# Reading a Nanobody Interface, One Substitution at a Time

The target is a ParE-like toxin domain-containing protein from Nitrososphaerota incertae sedis, possibly one domain of a longer chain. ParE-type toxins are typically held in check by a partner antitoxin.

Target sequence: MWDADFDNLFRRQYKRLDSQLQKRVDDAVAEIVGSEDPTKLGEQKRGHLKHFYAYDLGRQYRIIYNISYNTKTIIFSNVGSHKQVYGKD

The binder is a nanobody, a single antibody domain that usually grips its target through three loops, CDR1, CDR2 and CDR3.

Starting sequence: QVQLQESGGGLVQAGGSLRLSCAASGTRLRLYVTGWYRQAPGKEREFVATIGILGSTDYADSVKGRFTISRDNAKNTVYLQMNSLKPEDTAVYYCAVIKARLKGGSVEHFYWGQGTQVTVSS

Folding the sequences together gives this model.
């Protein structure tokens, strides 16, 4: 079982979501922290972001997280639509 | 192992209030969806309320506006404030932790408390 850490930006983005998406986020966070291997639940990012994973929430929304193995903690960085999470390029 | 201990049940007149508590050990409730279910005699256990990891709440239609779920992470305890109680609310109330789920599967691995009786007299 993993611990969880929520960045301030993640918390702000969460607060702006509608209630249905907030429930999906809460369920997804529970799934990620309760998994044996959280890398299997998201798509790994590329390049300098290769330590981050994207969990698909549906409706073009996603959770961005990474894994601290030495503290056994999942770090939740962002949640939102593709534009809100990645920006461009 | 997860252990859940409910308290706060009892006998109350219709229109009254009760506050149920569920203290947990063996897990941190802040990391899970936690909730309350109830079972009246001769009926199946039914959903009452849940609170998510980041504080989102969901309620059965029959209790919306009357019941409030909350959690105190420092005390590792979840609460159900029940107001405007009706005889139809009479049941054993169970605390539950939702630990698992498989994508595409149903919710599994409910951890249950022993239950606390709530009886609402007319």
């Amino acid at each position: 079982m993993w611990d969880a850490d929520f960045d301030n930006l993640f918390r702000r983005q969460y607060k702006r979501l509608d209630s249905q998406l907030q429930k999906r986020v809460d369920d997804a966070v529970a799934e990620i922290v309760g998994s044996e291997d959280p890398t299997k639940l998201g798509e790994q990012k590329r390049g300098h972001l290769k330590h981050f994973y994207a969990y698909d929430l549906g409706r073009q929304y996603r959770i961005i997280y990474n894994i601290s193995y030495n503290t056994k903690t999942i770090i939740f960085s962002n949640v939102g639509s593709h534009k809100q999470v990645y920006g461009k390029d | 192992q997860v252990q859940l201990q409910e308290s706060g049940g009892g006998l109350v007149q219709a229109g009254g209030s009760l506050r149920l508590s569920c203290a947990a050990s063996g897990t941190r409730l802040r990391l899970y969806v936690t909730g309350w279910y109830r079972q009246a005699p001769g009926k199946e256990r039914e959903f009452v309320a849940t609170i998510g990891i980041l504080g989102s709440t969901d309620y059965a239609d029959s209790v919306k506006g009357r019941f409030t779920i909350s959690r105190d992470n420092a005390k590792n305890t979840v609460y159900l404030q029940m107001n405007s109680l009706k005889p139809e609310d009479t049941a054993v109330y169970y605390c539950a932790v939702i630990k698992a789920r498989l994508k595409g599967g149903s919710v599994e691995h409910f951890y249950w408390g022993q239950g606390t009786q709530v009886t609402v007299s007319s």

Residues are numbered sequentially along each chain. Among the positions changed below, 28–33 lie in CDR1, 53–56 in CDR2 and 98–110 in CDR3. CDR1 starts with two arginines, Arg28 and Arg30, and CDR2 has a greasy tip, Ile53 and Leu54. The model cannot place this starting design reliably, so its contacts cannot be read. The structures and the effects on binding are all computed, and no experiment has tested them.

Each step compares a variant with the parent sequence, meaning the best-predicted design so far. A variant becomes the new parent only where the text says so.

## Step 1: S56A/E108R

Ser56 in CDR2 becomes alanine, and Glu108 in CDR3 becomes arginine. Neither old residue has a dependable contact to describe. What might a smaller side chain and a reversed charge do?

Prediction: the pair is predicted to strengthen binding, and both substitutions are carried forward. Arg108 now forms a salt bridge with the target's Asp27, while Ala56 lightly touches Tyr14 and Gln22. The new charge pairing probably helps, though the two changes are not separated.

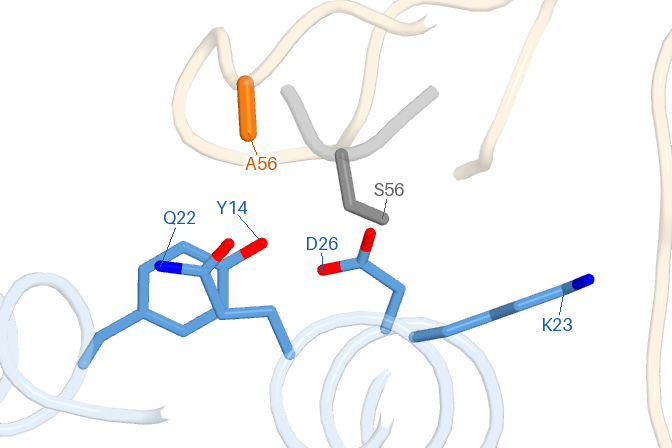
S56A beside the target's Tyr14, Gln22, Lys23 and Asp26, with the old side chain in gray, the new one in orange and target residues in blue. Here and below, any dashes link polar atoms that lie close in one sampled model; the text counts only contacts that most of the models share.

## Step 2: L54R/A100G

In the parent sequence, Leu54 of CDR2 nestles against the target's Phe6, Phe10, Arg11 and Tyr14. Ala100 of CDR3 rests on Asp27. Can arginine and glycine replace them?

Prediction: this double substitution is predicted to weaken binding greatly, and the parent stays. Neither new residue is placed reliably. A likely factor is the positive charge of Arg54, which suits neither the aromatic surroundings nor nearby Arg11.

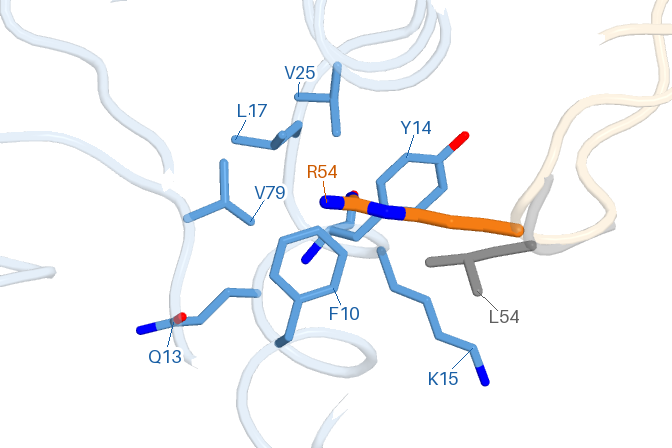
L54R, laid onto the earlier design's pose, with the target's Phe10, Gln13, Tyr14, Lys15, Leu17, Val25 and Val79.

## Step 3: L54I

The same Leu54, with the same four target neighbors, now becomes isoleucine. The two side chains have identical atoms but branch at different points. Does that matter?

Prediction: the change is predicted to destabilize the complex, so leucine is kept. The variant has no dependable pose to compare. Since greasiness barely differs, side-chain shape is the likelier cause.

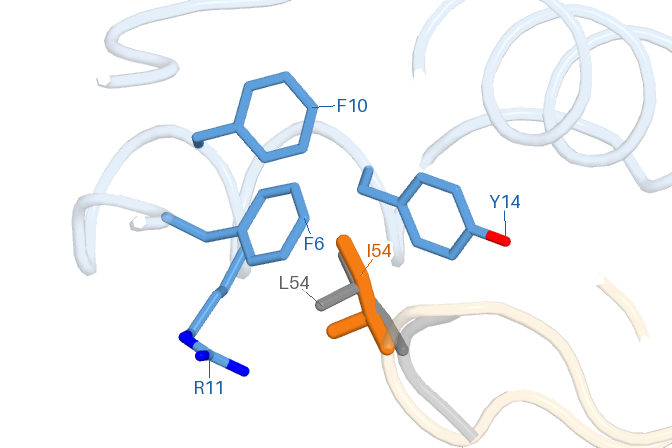
L54I with the target's Phe6, Phe10, Arg11 and Tyr14.

## Step 4: R28N/L31D

Both positions are in CDR1. Arg28 forms a salt bridge with the target's Asp3, and Leu31 packs against Ala4 and Val33. What happens when asparagine and aspartate take over?

Prediction: together they are predicted to weaken binding by a large margin, and the parent is unchanged. The model loses a reliable placement for both. Asp31 puts a negative charge where a greasy side chain sat, which may be part of the problem, but the pair cannot be untangled.

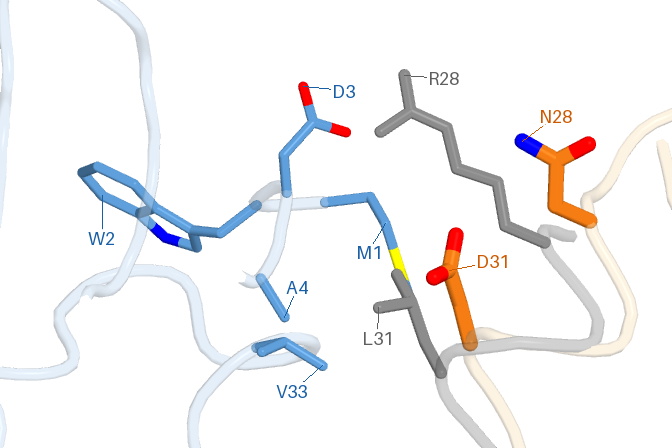
L31D and R28N with the target's Met1, Trp2, Asp3, Ala4 and Val33.

## Step 5: I53M

Ile53 in CDR2 leans on the target's Phe6, Asp26 and Val29. Methionine is also greasy, but longer and more flexible. Is it a fair swap?

Prediction: I53M is predicted to weaken binding, and isoleucine remains. No trustworthy contacts emerge for Met53. Its extra flexibility may make a settled fit harder.

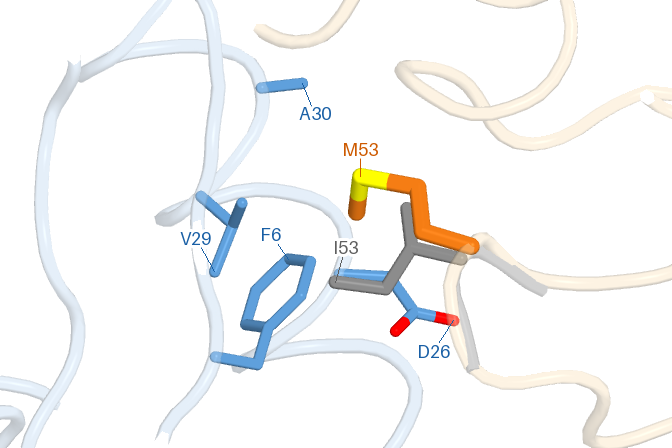
I53M with the target's Phe6, Asp26, Val29 and Ala30.

## Step 6: I53P

The same Ile53, touching the same three target residues, now becomes proline, which is compact and restricts the backbone. Would you expect a gain or a loss?

Prediction: this single substitution is predicted to strengthen binding greatly, and Pro53 joins the parent sequence. It keeps the contacts with Asp26 and Val29 but gives up Phe6. As contact is lost rather than gained, a stiffer loop is a plausible explanation.

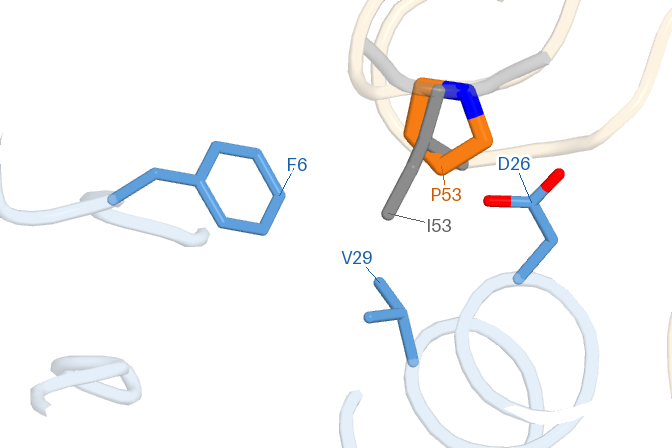
I53P with the target's Phe6, Asp26 and Val29.

## Step 7: L54F

With Pro53 in place, Leu54 packs on the target's Phe6, Phe10 and Tyr14. Could phenylalanine, an aromatic among aromatics, do better?

Prediction: it is predicted to destabilize the complex severely, and Leu54 stays. Phe54 keeps all three contacts and adds Val29, while Leu31 reaches Phe6. However, Pro53 loses Val29 and Lys103 loses Tyr55. The larger ring probably crowds its neighbors.

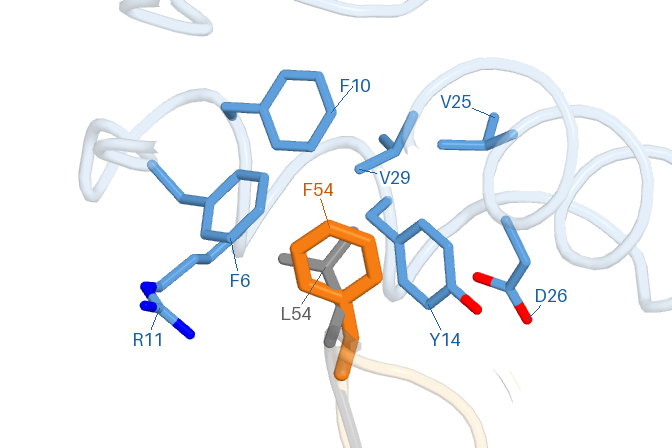
L54F with the target's Phe6, Phe10, Arg11, Tyr14, Val25, Asp26 and Val29.

## Step 8: P53H/L54K/I98P/L102S

Here Pro53 (on the target's Asp26 and Val29) and Leu54 (on Phe6, Phe10 and Tyr14) become histidine and lysine. In CDR3, Ile98, which has no steady contact, becomes proline, and Leu102, which only grazes Glu31, becomes serine. Which of these changes seems riskiest?

Prediction: the set is predicted to weaken binding greatly, leaving the parent as it was. None of the four new residues is placed with confidence. Putting charged Lys54 into a greasy, aromatic pocket is a reasonable suspect, though no single change can be blamed.

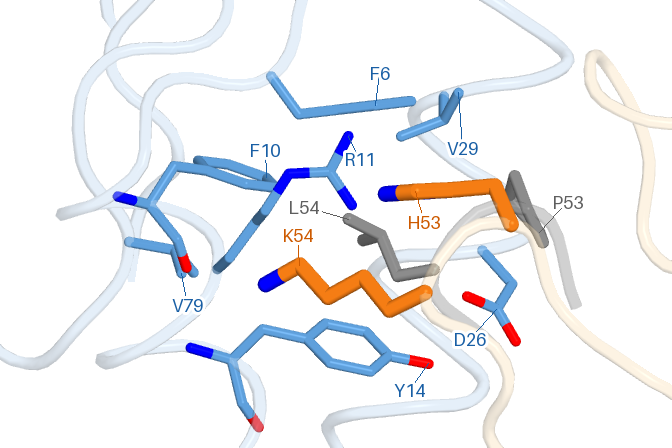
P53H and L54K, laid onto the earlier design's pose, with the target's Phe6, Phe10, Arg11, Tyr14, Asp26, Val29 and Val79.

## Step 9: R30S

Arg30 in CDR1 forms a salt bridge with the target's Asp3. Serine is short and uncharged. How much does the bridge matter?

Prediction: R30S is predicted to weaken binding, so the arginine is retained. Ser30 makes no lasting contact, Lys103 leaves Tyr55, and Arg108 ends up near the target's Lys23, a like charge. Loss of the salt bridge is the simplest explanation.

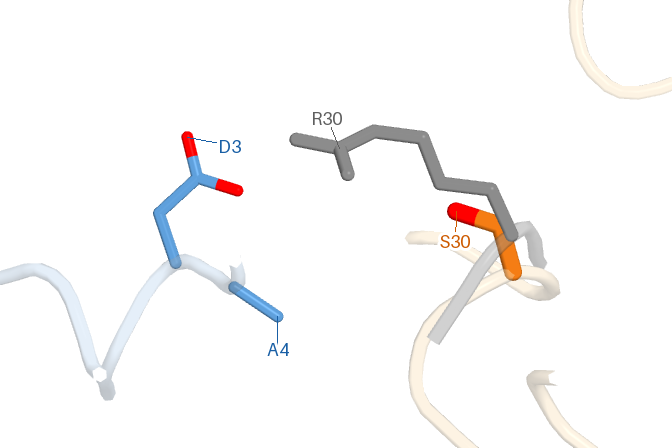
R30S with the target's Asp3 and Ala4.

## Step 10: P53F/K103Q

Pro53 packs on the target's Asp26 and Val29. Lys103 in CDR3 packs on Tyr55 and Asp56, and its backbone hydrogen-bonds to Glu31. What if they become phenylalanine and glutamine?

Prediction: the pair is predicted to destabilize the complex by a wide margin, and neither change is kept. Phe53 actually touches more of the target, adding Phe6, Phe10, Tyr14 and Val25, and Leu54 gains Arg11. Gln103, though, holds nothing steadily. Losing the Lys103 contacts may outweigh the added packing, but the two effects are not separated.

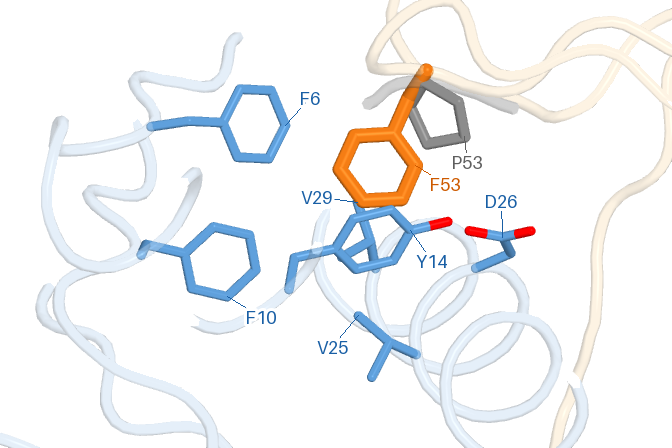
P53F with the target's Phe6, Phe10, Tyr14, Val25, Asp26 and Val29.

## Step 11: V33L/L102F

Val33 in CDR1 just reaches the target's Asp26, and Leu102 in CDR3 just reaches Glu31. Both are replaced by larger greasy residues. Does extra bulk pay?

Prediction: binding is predicted to stay about the same, and the parent sequence is kept. Phe102 packs on Glu31, Ser35 and Leu41, and Leu33 lightly touches Asp27 and Ala30. Meanwhile, Lys103 loses its backbone bond to Glu31 and its packing on Tyr55. Gains and losses may simply cancel.

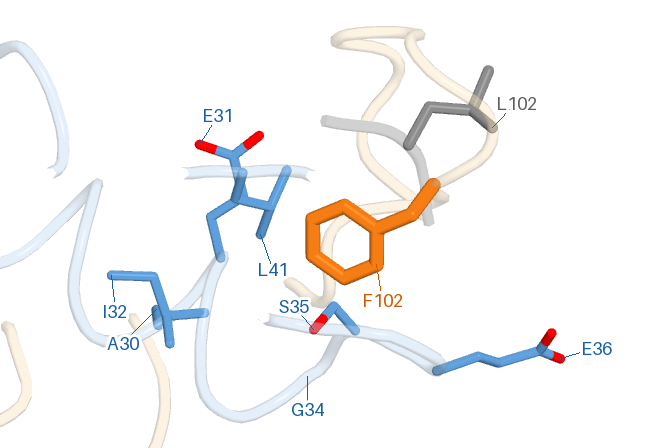
L102F, with the old binder laid onto the new pose, near the target's Ala30, Glu31, Ile32, Gly34, Ser35, Glu36 and Leu41.

## Step 12: P53M/K103G

Pro53 and Lys103 are tested again, with the parent contacts described in step 10. This time they become methionine and glycine. Will a flexible side chain and a missing one be tolerated?

Prediction: the combination is predicted to weaken binding greatly, and the parent stands. Neither new residue has a reliable placement. Glycine removes the whole Lys103 side chain, a probable cost, yet the share due to Met53 is unknown.

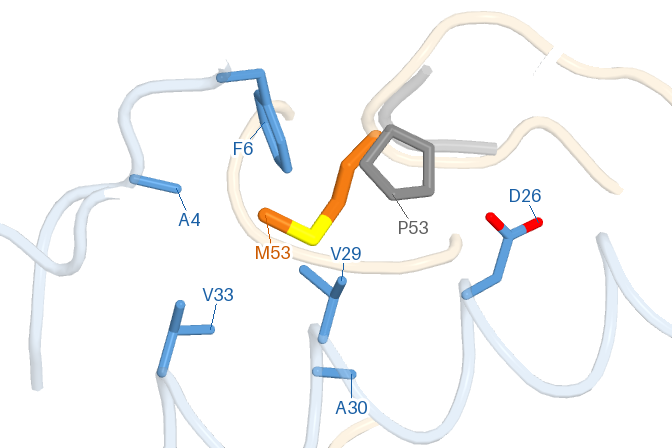
P53M with the target's Ala4, Phe6, Asp26, Val29, Ala30 and Val33.

## Step 13: R28P/L102S

Arg28 packs on the target's Asp3 and forms a salt bridge with it, while Leu102 barely meets Glu31. They become proline and serine. Is the salt bridge indispensable?

Prediction: the pair is predicted to strengthen binding, and both substitutions enter the parent sequence. Yet neither new residue makes a steady contact, and Lys103 loses Tyr55 and its backbone bond to Glu31. The contacts do not explain this gain.

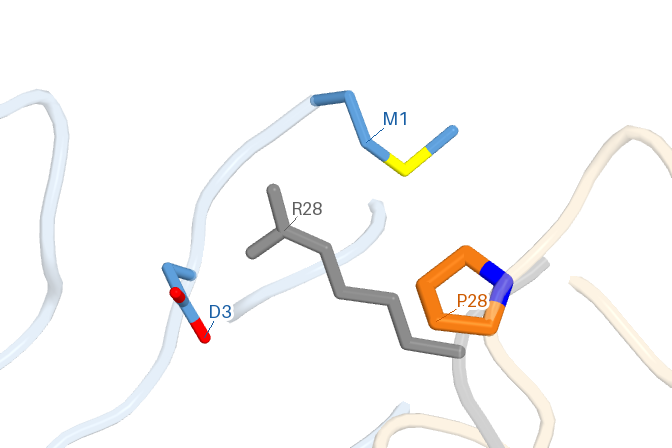
R28P with the target's Met1 and Asp3.

## Step 14: V33P/K99R/S102P/G104D

Val33 lightly touches the target's Asp26, Asp27 and Ala30. Lys99 brushes Met1, Ser102 touches nothing steadily, and Gly104 grazes Glu31 and Leu41. What do proline, arginine, proline and aspartate bring?

Prediction: the foursome is predicted to destabilize the complex strongly, and the parent is unchanged. There are gains: Pro33 packs on Asp26, Pro102 grazes Glu31, Tyr32 meets Ala30, Ala56 meets Tyr14, and Arg108 bridges to Asp27. Arg99 and Asp104 hold nothing steadily, and Pro53 leaves Ala30. Leu54 and Gly55 also lose their backbone hydrogen bonds to Asp26, which may explain much of the drop.

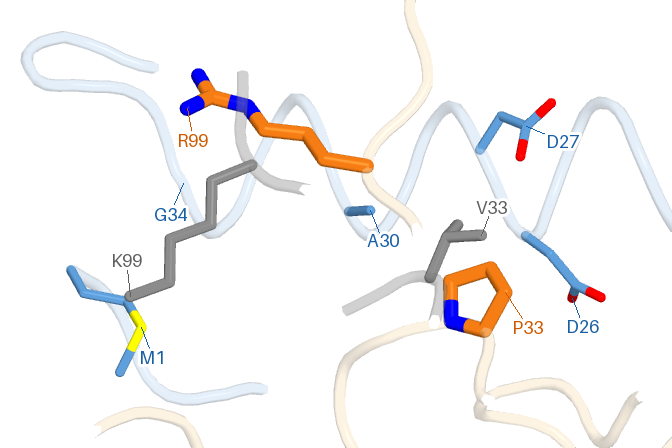
V33P and K99R with the target's Met1, Asp26, Asp27, Ala30 and Gly34.

## Step 15: L31V/Y32R/P53N/L54Y

Leu31 packs on the target's Ala4, Tyr32 on Met1, and Pro53 on Asp26, Val29 and Ala30. Leu54 packs on Phe6, Phe10 and Tyr14, with a backbone hydrogen bond to Asp26. Can valine, arginine, asparagine and tyrosine fill in?

Prediction: this set is predicted to weaken binding by a large margin, and nothing is carried forward. All four replacements lack a dependable pose. Tyr54 is bulkier and more polar than leucine, a plausible contributor among several.

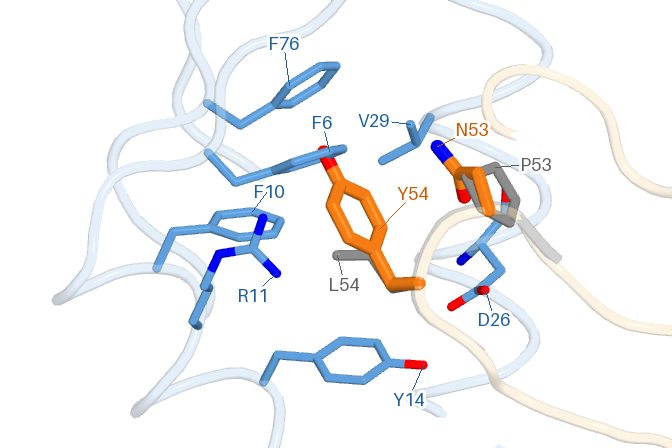
L54Y and P53N, laid onto the earlier design's pose, with the target's Phe6, Phe10, Arg11, Tyr14, Asp26, Val29 and Phe76.

## Step 16: Y32P/R101K/H109E/F110Y

Tyr32 packs on the target's Met1. Arg101, His109 and Phe110 in CDR3 have no steady contact. They become proline, lysine, glutamate and tyrosine. Does giving up the tyrosine cost anything?

Prediction: the group is predicted to stabilize the complex, and all four substitutions are kept. Pro32 only grazes Ala30, but Leu31 now packs on Met1 and Asp3, and Lys103 on Leu41. The three CDR3 replacements still make no steady contact. Leu31 may be compensating for Tyr32, though the source of the gain is not isolated.

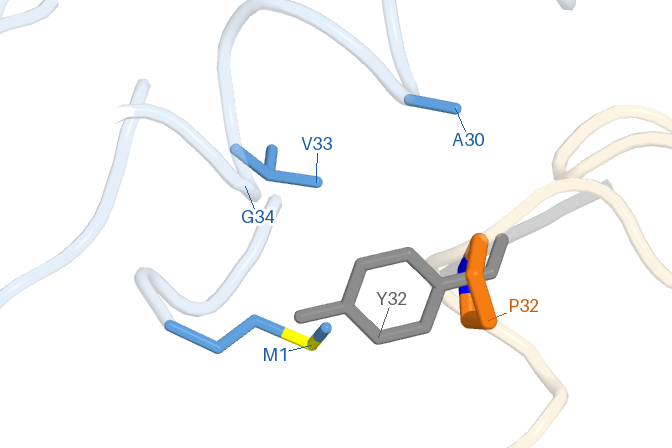
Y32P with the target's Met1, Ala30, Val33 and Gly34.

## Step 17: A56N

Ala56 packs on the target's Gln22 and Asp26, and its backbone hydrogen-bonds to Asp26. Asparagine is larger and polar. Would it add a useful contact?

Prediction: A56N is predicted to weaken binding greatly, and alanine stays. Asn56 packs on Tyr14 and Gln22, Pro28 reaches Met1, Val33 reaches Asp26, and Asp58 forms a salt bridge with Lys23. But the backbone bonds from residues 54 and 56 to Asp26 vanish, as do the Leu31–Asp3 and Pro53–Ala30 contacts. The larger side chain probably shifts the loop.

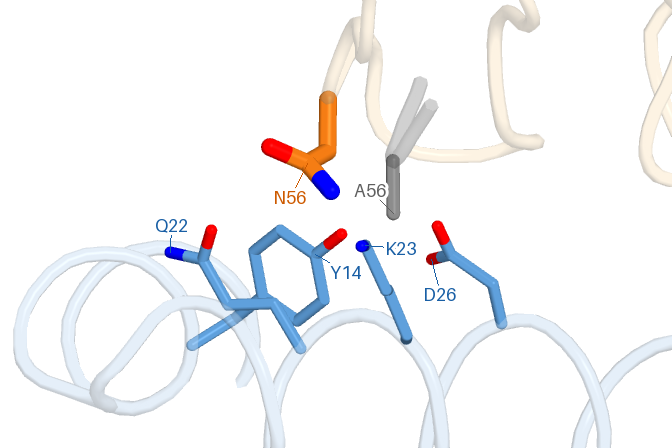
A56N with the target's Tyr14, Gln22, Lys23 and Asp26.

## The final design

The best-predicted design is the parent sequence from step 16. It carries R28P, Y32P, I53P, S56A, R101K, L102S, E108R, H109E and F110Y, and is predicted to bind far more strongly than the start, with a confidently modelled interface.

Final sequence: QVQLQESGGGLVQAGGSLRLSCAASGTPLRLPVTGWYRQAPGKEREFVATIGPLGATDYADSVKGRFTISRDNAKNTVYLQMNSLKPEDTAVYYCAVIKAKSKGGSVREYYWGQGTQVTVSS

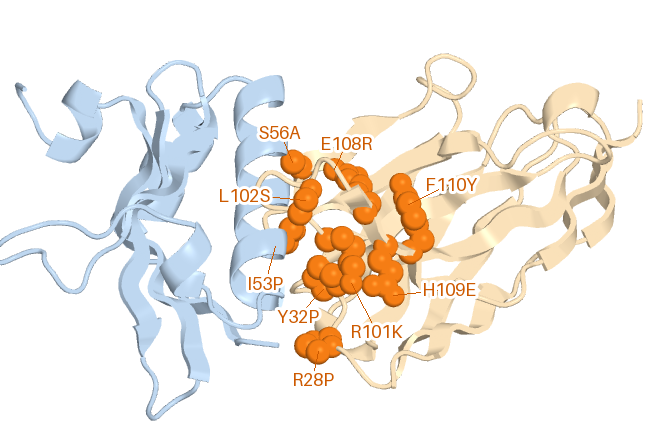
The whole final complex, with the target in pale blue, the binder in pale orange and side chains that differ from the start as orange spheres.

## What this target wants from a binder

The predictions favor a CDR2 built around leucine at 54, set among the target's Phe6, Phe10 and Tyr14. Isoleucine and phenylalanine fail there on their own, and arginine, lysine and tyrosine fail in combinations. Position 53 favors compact, rigid proline: it alone improves on isoleucine, whereas methionine alone does not, and every later replacement sits in a losing set. Position 56 favors small alanine over asparagine. Around these side chains, the backbone of residues 54–56 hydrogen-bonds to the target's Asp26, so bulk that disturbs the loop is best avoided.

In CDR1, Arg30 is worth keeping for its salt bridge with Asp3, while Arg28 appears dispensable, at least alongside L102S. Leu31 offers greasy contact near Met1 and Asp3; aspartate and valine there appear only in losing combinations.

In CDR3, positive charge at 108 suits Asp27, although Lys23 lies close by. Lys103 packs on Leu41, and its replacements fail only alongside changes at 53, so its importance is likely but unproven. Gly104 offers a backbone hydrogen bond to Glu31, and aspartate there belongs to a losing set. Position 102 seems tolerant, since serine and phenylalanine both appear in sets that do no predicted harm.

The broadest lesson is that more contacts do not guarantee better predicted binding. Fit and an undisturbed loop seem to count for more.